The surface that this nanobody covered on ParE, a plasmid stabilization system protein from Bacillota, was largely helical, mixing charged, small polar and hydrophobic side chains and running out into neighboring loops.

Target sequence: MSNSYKIVYYPVATEDIIGILDYISIDDPPVAYKLIDKINVSISSLALFLYKGTIPRDFYLNSKGYRMLIIDSYIVFYLVNDSSRIIEIMRVVSSRQNYKTFL

Starting nanobody sequence: QVQLVESGGGLVQPGGSLRLSCAASGFTFSDYGMTWVRQAPGKGPEWIATISGYLNTYYDDSTKGRFTISRDNAKNTLYLQMTSLKPEDTALYYCAKLPQPAGREGFEGKGYRGPGTQVTVSS

Modelled complex:
């Protein structure tokens, strides 16, 4: 289907995912791989459900068009670029962090 | 050319069972996550289940325990086993190929979905 959305990772989002895998893998590699698989499946589902993520309450993030896909204790921040039909994966962060300082 | 063709739908009584199949071609089936989605008249699409290329399964809560996703990579076929069917399960059921989960830099393809197979649960 020529109308399908493409998913693109910003480099920092890829680094975020690697960091999560590395951190958890120190103590429990099977758990880390299960989490990364779950994150990848959930991000991939955005190609079917563009607006599945919630809208952040923060005015700045909202004004930029960010959406949040929540996966366990992690948040995927993404943008939907309708004109180019791309979903841009911006960051993957812990829900316990002050992620406003990263964005 | 990616092709996905669903089959196995039909009319079934409440409490009945059906097994849907999705025949895939035009891509390396085992490399990709596959998903089932349904859409009832007047409603938006509803995610049912996904099976990853690593064979991990994920389910929506509304059908968990009644529906089972599986795949046969040798036959390039995705399945949905449905049991304890209810009238509210009536919908057009699609399979979908997810974008490639090639890691941090590597989502390159597009998602694709098939034309769907109708499931009608009615006495």
């Amino acid at each position: 289907m020529s109308n399908s959305y493409k998913i693109v990772y910003y480099p920092v989002a890829t680094e975020d995912i690697i960091g999560i895998l590395d951190y958890i893998s120190i103590d429990d590699p099977p758990v880390a791989y299960k989490l990364i698989d779950k994150i990848n499946v959930s991000i991939s589902s955005l190609a079917l459900f563009l607006y599945k993520g919630t809208i952040p309450r923060d005015f700045y993030l909202n004004s930029k068009g960010y959406r949040m896909l929540i996966i366990d204790s992690y948040i995927v921040f993404y943008l939907v670029n309708d004109s180019s039909r791309i979903i841009e994966i911006m960051r993957v962060v812990s829900s316990r962090q002050n992620y406003k300082t990263f964005l | 050319q990616v092709q996905l063709v669903e089959s196995g739908g039909g009319l079934v009584q409440p409490g009945g069972s059906l097994r849907l199949s999705c025949a895939a071609s035009g891509f390396t089936f085992s490399d990709y996550g596959m998903t089932w989605v349904r859409q009832a008249p007047g409603k938006g699409p509803e995610w049912i289940a996904t099976i990853s290329g690593y064979l991990n399964t994920y389910y929506d809560d509304s059908t968990k325990g009644r529906f089972t996703i599986s795949r046969d990579n040798a036959k390039n076929t995705l399945y949905l086993q449905m049991t304890s069917l209810k009238p509210e399960d009536t919908a057009l059921y699609y399979c979908a190929k997810l974008p490639q989960p090639a890691g941090r830099e590597g989502f390159e393809g597009k998602g694709y979905r098939g034309p769907g197979t109708q499931v009608t649960v009615s006495s």

All structures and binding changes here were computed by a structure prediction model, not measured. Residues are numbered sequentially along each chain, without an antibody scheme. Mutations were always in the binder, and each variant was compared with its parent, the best design up to that point.

At the start, the binder's framework residues V37, P45 and W47 gathered around target F49. CDR2 lay over target D37, K38 and V41, while CDR3 reached target S44 and S4.

The first variant, P99D, replaced a CDR3 proline that rested against target S44. Compared with the parent, it showed a large loss of predicted affinity. The model could not place the binder reliably, perhaps because this loop needed proline's rigid, nonpolar ring.

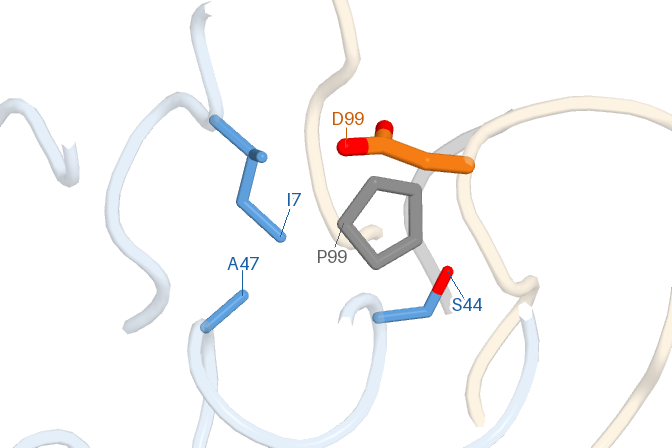
P99D beside target I7, S44 and A47, with the old side chain gray, the new one orange and target residues blue. These views use one predicted model apiece and draw its polar contacts as dashes; the discussion ignores those that don't recur across predictions.

S52Y+Y58N changed two CDR2 residues that hydrogen-bonded to target D37, with the tyrosine also lying against target K38 and V41. Predicted affinity came out sharply down. No dependable pose emerged, plausibly because the hydroxyl groups serving the aspartate had been moved or removed.

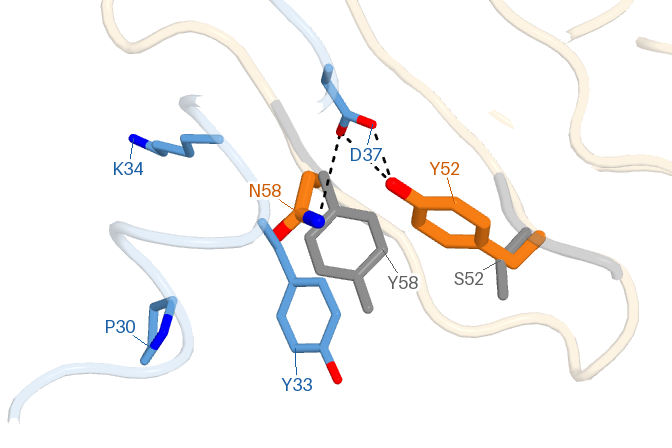
S52Y+Y58N near target P30, Y33, K34 and D37, with the parent overlaid on the new pose.

S52P removed only the serine that bonded to target D37. Under this mutation, modelled affinity fell steeply, and the binder's placement became uncertain. Proline cannot donate a hydrogen bond and restricts the backbone, and either could have mattered.

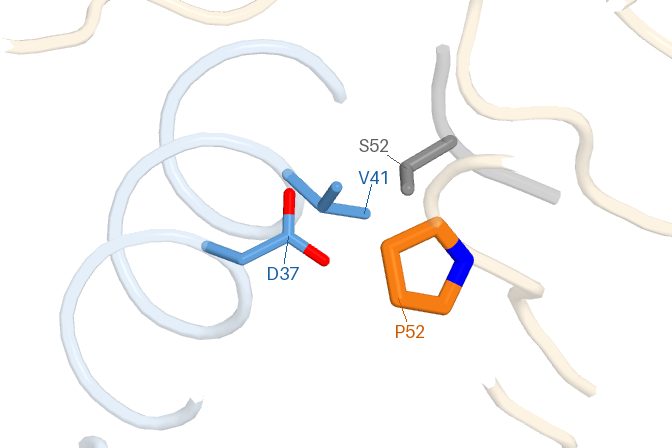
S52P with target D37 and V41.

N56S+G111T altered a CDR2 asparagine hydrogen-bonded to target D37 and a CDR3 glycine whose backbone bonded to target S4. The pair decreased the binder's predicted affinity. Without a trustworthy pose, the contacts could not explain why.

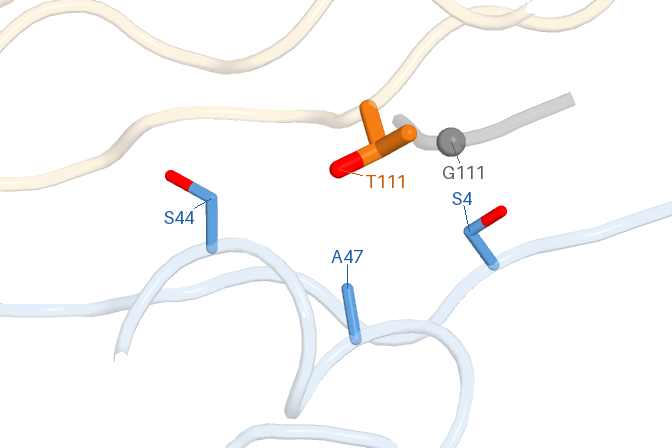
G111T with target S4, S44 and A47.

T50N+P99L replaced the CDR2 threonine touching target V41 and the proline against target S44. Relative to the parent, expected affinity was far lower, and no clear binding geometry remained. The result fitted a preference for proline at 99, although a more polar neighbor for the target valine could also have hurt.

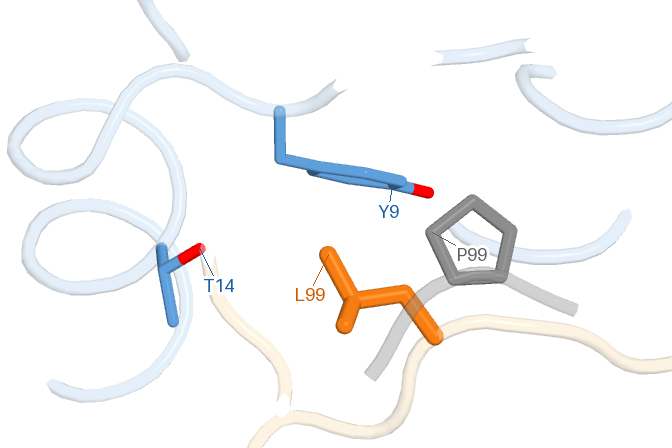
P99L near target Y9 and T14, with the parent overlaid on the new pose.

L98Q+K110L exchanged a CDR3 leucine lying against target S44 and a lysine that grazed target S2 and S4. The affinity prediction registered a large drop. The binder could not be positioned with confidence; losing nonpolar packing at 98 was one possible cause.

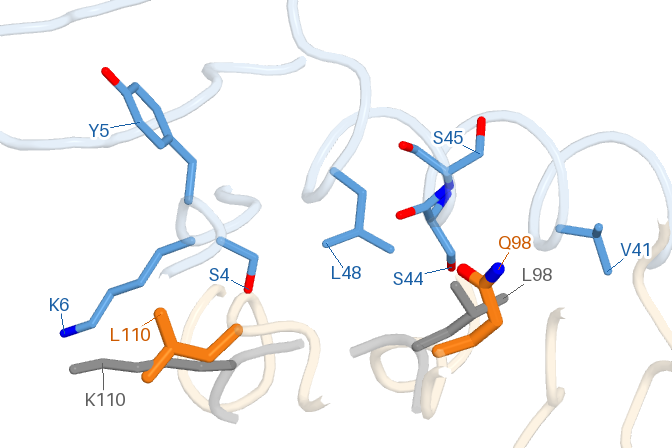
L98Q+K110L with target S4, Y5, K6, V41, S44, S45 and L48.

N56Y+F107S replaced the asparagine bonded to target D37 and a CDR3 phenylalanine that brushed target I7 and Y9. Under these mutations, predicted affinity rose greatly, and the variant became the parent. Y56 lay against target K34 and D37, while S107 only skimmed target K6. Elsewhere, binder Y58 gained a hydrogen bond to the backbone of target K38, L98 reached target L48, and the P99 backbone bonded to target S44. The broad ring may have seated the whole binder better, although neither mutation was tested alone.

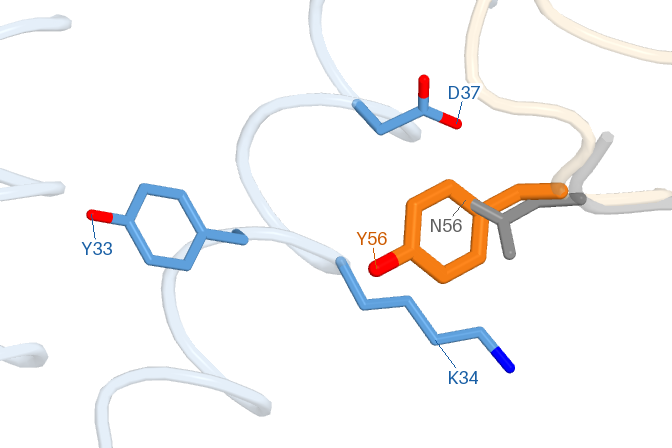
N56Y with target Y33, K34 and D37.

S52Y+P99Q changed the serine bonded to target D37 and the proline, which now touched target A47 as well as S44. The combination greatly decreased computed affinity and left the pose unresolved. This agreed with earlier losses involving each position.

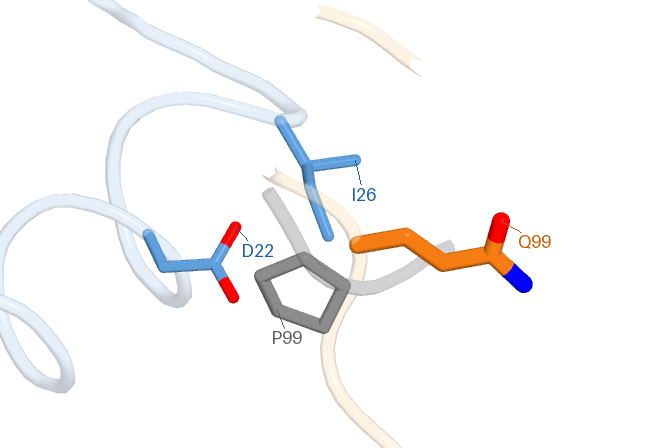
P99Q near target D22 and I26, with the parent overlaid on the new pose.

G33S+A102M enlarged a CDR1 glycine with no consistent target contact and a CDR3 alanine at the fringe of target I7 and Y9. Compared with the parent, this binder gained predicted affinity, and both mutations were carried forward. M102 settled against target Y9 and T14, S33 lightly touched target V41, and L98 added contact with target S45. Methionine's flexible, nonpolar chain probably covered surface beyond alanine's reach, though the serine may have contributed.

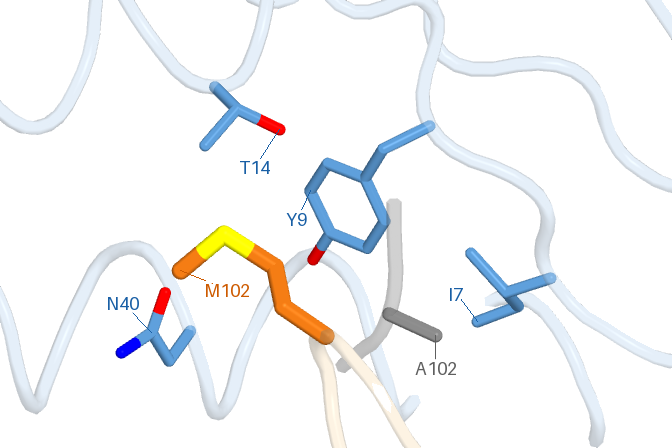
A102M with target I7, Y9, T14 and N40.

Y56N+M102F replaced the tyrosine against target K34 and D37 and the methionine against target Y9 and T14. Predicted affinity came out lower. N56 recovered its hydrogen bond to target D37, and F102 contacted target Y9, I17, I36 and N40, but binder Y58 lost its bond to the target K38 backbone. That bond had arrived with Y56, suggesting that one tyrosine helped position the other.

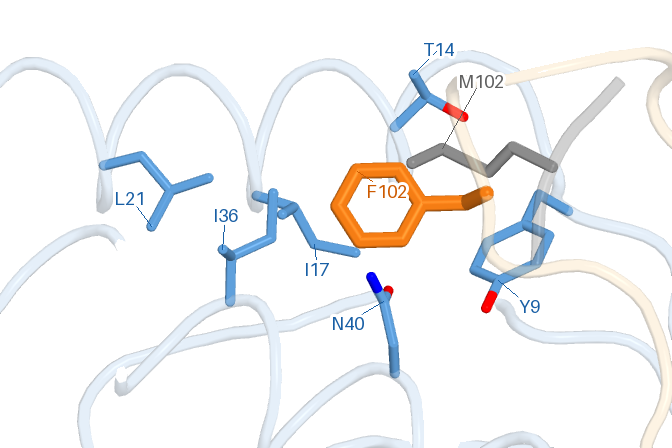
M102F with target Y9, T14, I17, L21, I36 and N40.

M102P changed only the methionine lying on target Y9 and T14. Under this mutation, modelled affinity hardly moved, and the parent was retained. Proline kept the contact with target Y9 alone, which suggested that reaching T14 was dispensable.

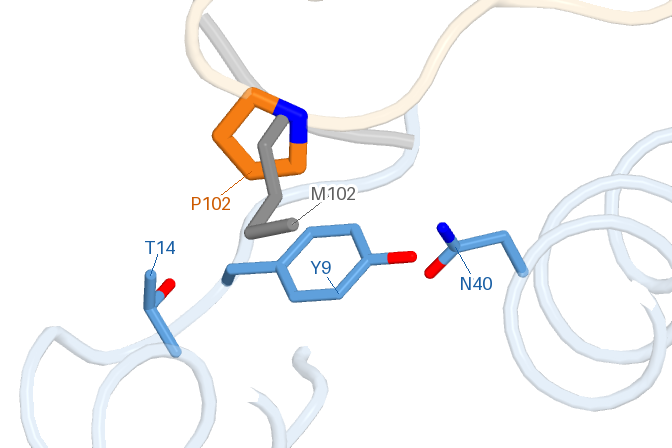
M102P with target Y9, T14 and N40.

L98I+M102F altered that same methionine and the leucine spanning target S44, S45 and L48. Together they greatly decreased predicted affinity. F102 touched target Y9, T14 and I17, but I98 kept only target S44, and binder A96 lost contact with target L48. Isoleucine branches closer to the backbone than leucine and may have fitted poorly, although a cost from phenylalanine could not be excluded.

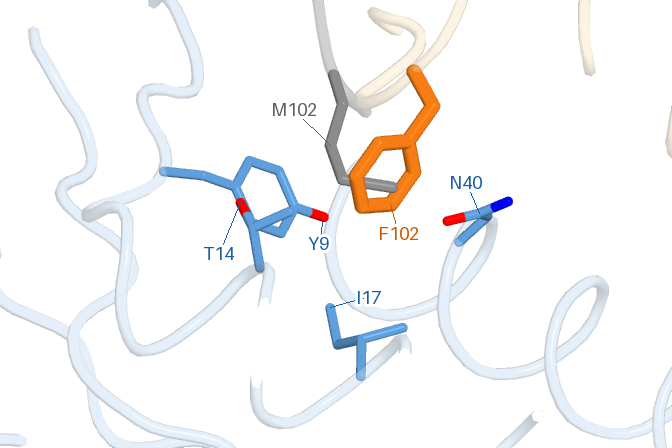
M102F with target Y9, T14, I17 and N40.

Y56D put an acid in place of the ring against target K34 and D37. Relative to the parent, the variant showed a large loss of expected affinity. D56 formed a salt bridge with target K34 but sat close to the negative D37. Binder Y58 lost its bond to the target K38 backbone and A96 left target L48, although G109 gained a backbone bond to target I7. Repulsion and lost packing probably outweighed the new interactions.

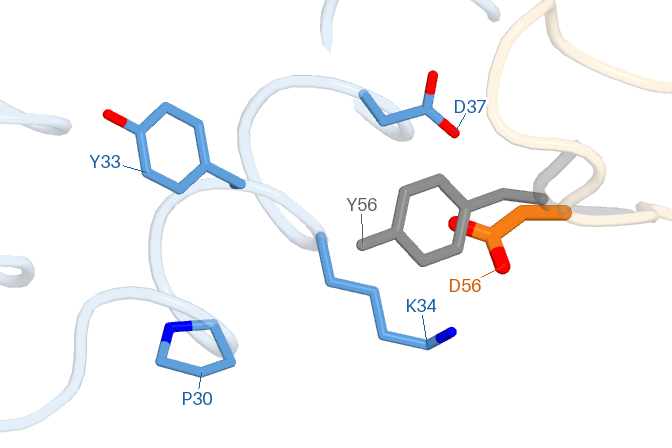
Y56D with target P30, Y33, K34 and D37.

Y56E substituted a longer acid for the same tyrosine. The affinity prediction registered a drop. E56 touched target D37 without bridging to K34, and binder Y58 again lost its bond to the target backbone. Glutamate's length may have eased repulsion, making the loss smaller than with aspartate.

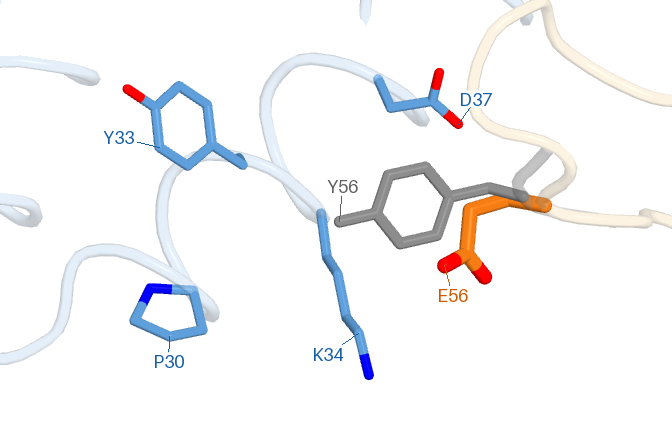
Y56E with target P30, Y33, K34 and D37.

Y58M+M102I replaced the tyrosine engaging target D37, K38 and V41 and the methionine on target Y9 and T14. Under this pair, computed affinity plunged, and no reliable complex emerged. Since position 102 had tolerated proline, losing the hydroxyl and ring of Y58 seemed the likelier cause.

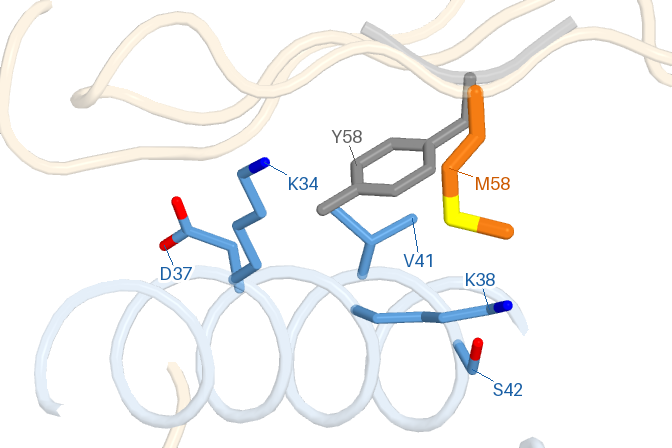
Y58M with target K34, D37, K38, V41 and S42.

L98S+Y112E changed the leucine against target S44, S45 and L48 and a CDR3 tyrosine that grazed target M1. The changes decreased the binder's predicted affinity. S98 scarcely reached target S44, and E112 found no lasting partner. CDR3 gained hydrogen bonds from Q100 and G109 to the target I7 backbone and a salt bridge from E108 to target K6. However, P99 lost its bond to target S44, P101 left target N40, and M102 left target T14. The loop apparently traded helix contacts for less valuable strand contacts.

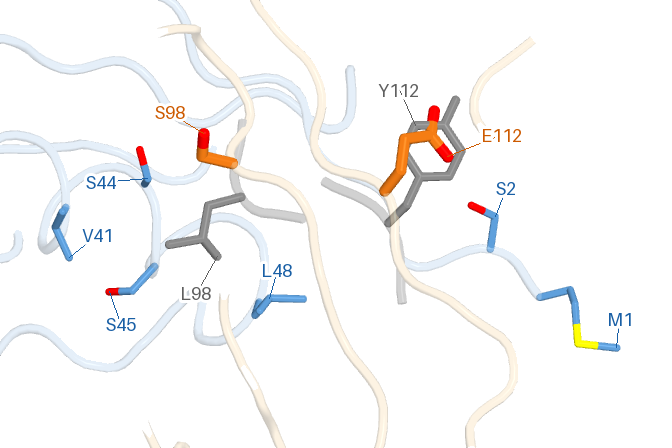
L98S+Y112E with target M1, S2, V41, S44, S45 and L48.

S33G+S52N replaced one serine that brushed target V41 and another bonded to target D37. Compared with the parent, predicted affinity was far weaker, and the pose was uncertain. Even a polar substitute may have missed serine's geometry at 52, though the reversion at 33 could have shared the blame.

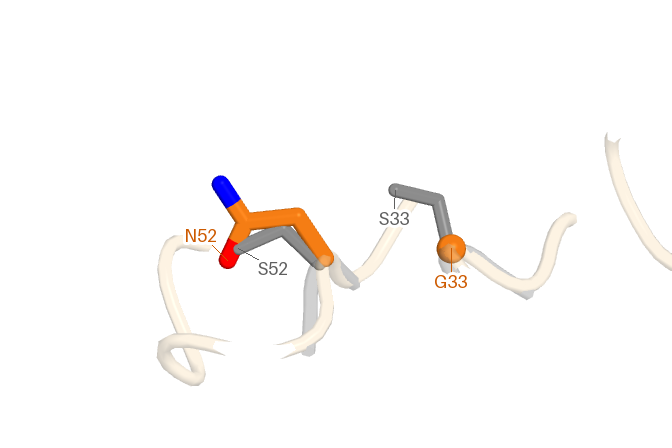
S33G+S52N with the parent overlaid on the new pose and no target residue near enough to draw.

G111A added a methyl group to a CDR3 glycine that, in this parent, made no persistent target contact. Under this mutation, predicted affinity moved upward, and the variant was kept. A111 rested against target L48 and bonded through its backbone to target S4, while binder G109 formed a backbone-to-backbone hydrogen bond with target I7. The methyl probably supplied hydrophobic contact while steadying a flexible loop.

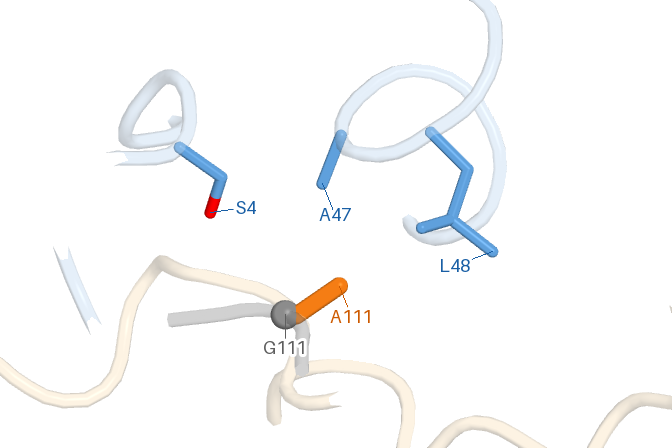
G111A with target S4, A47 and L48.

The best design overall thus carried G33S+N56Y+A102M+F107S+G111A. Its interface was confidently modelled, and its predicted affinity was far above that of the start.

Final sequence: QVQLVESGGGLVQPGGSLRLSCAASGFTFSDYSMTWVRQAPGKGPEWIATISGYLYTYYDDSTKGRFTISRDNAKNTLYLQMTSLKPEDTALYYCAKLPQPMGREGSEGKAYRGPGTQVTVSS

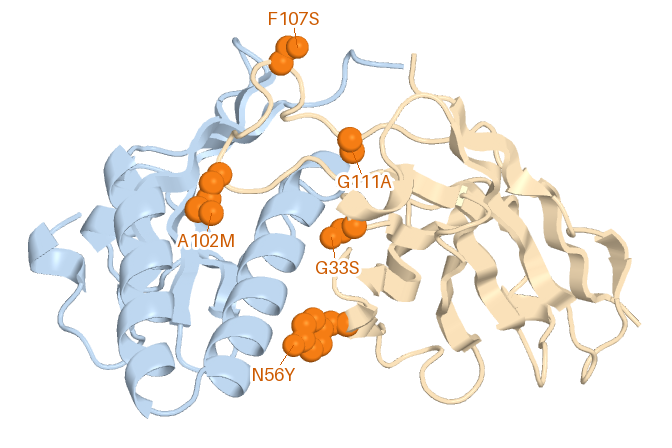
The final complex, with the target pale blue, the binder pale orange and side chains that differ from the start as orange spheres.

Against this target, the predictions favored a binder that met target D37 with hydroxyl groups from S52 and Y58, laid an aromatic ring at 56 across target K34 and D37, and kept T50 beside target V41. In CDR3 they favored leucine at 98 and proline at 99 around target S44, a small alanine at 111 against target L48, and a nonpolar contact with target Y9 from 102, where methionine and proline served about equally. Binder V37, P45 and W47 provided a hydrophobic seat for target F49, although they were never varied. The predictions argued against acids at 56 and against variants that replaced S52, Y58, L98 or P99, even when new contacts appeared elsewhere.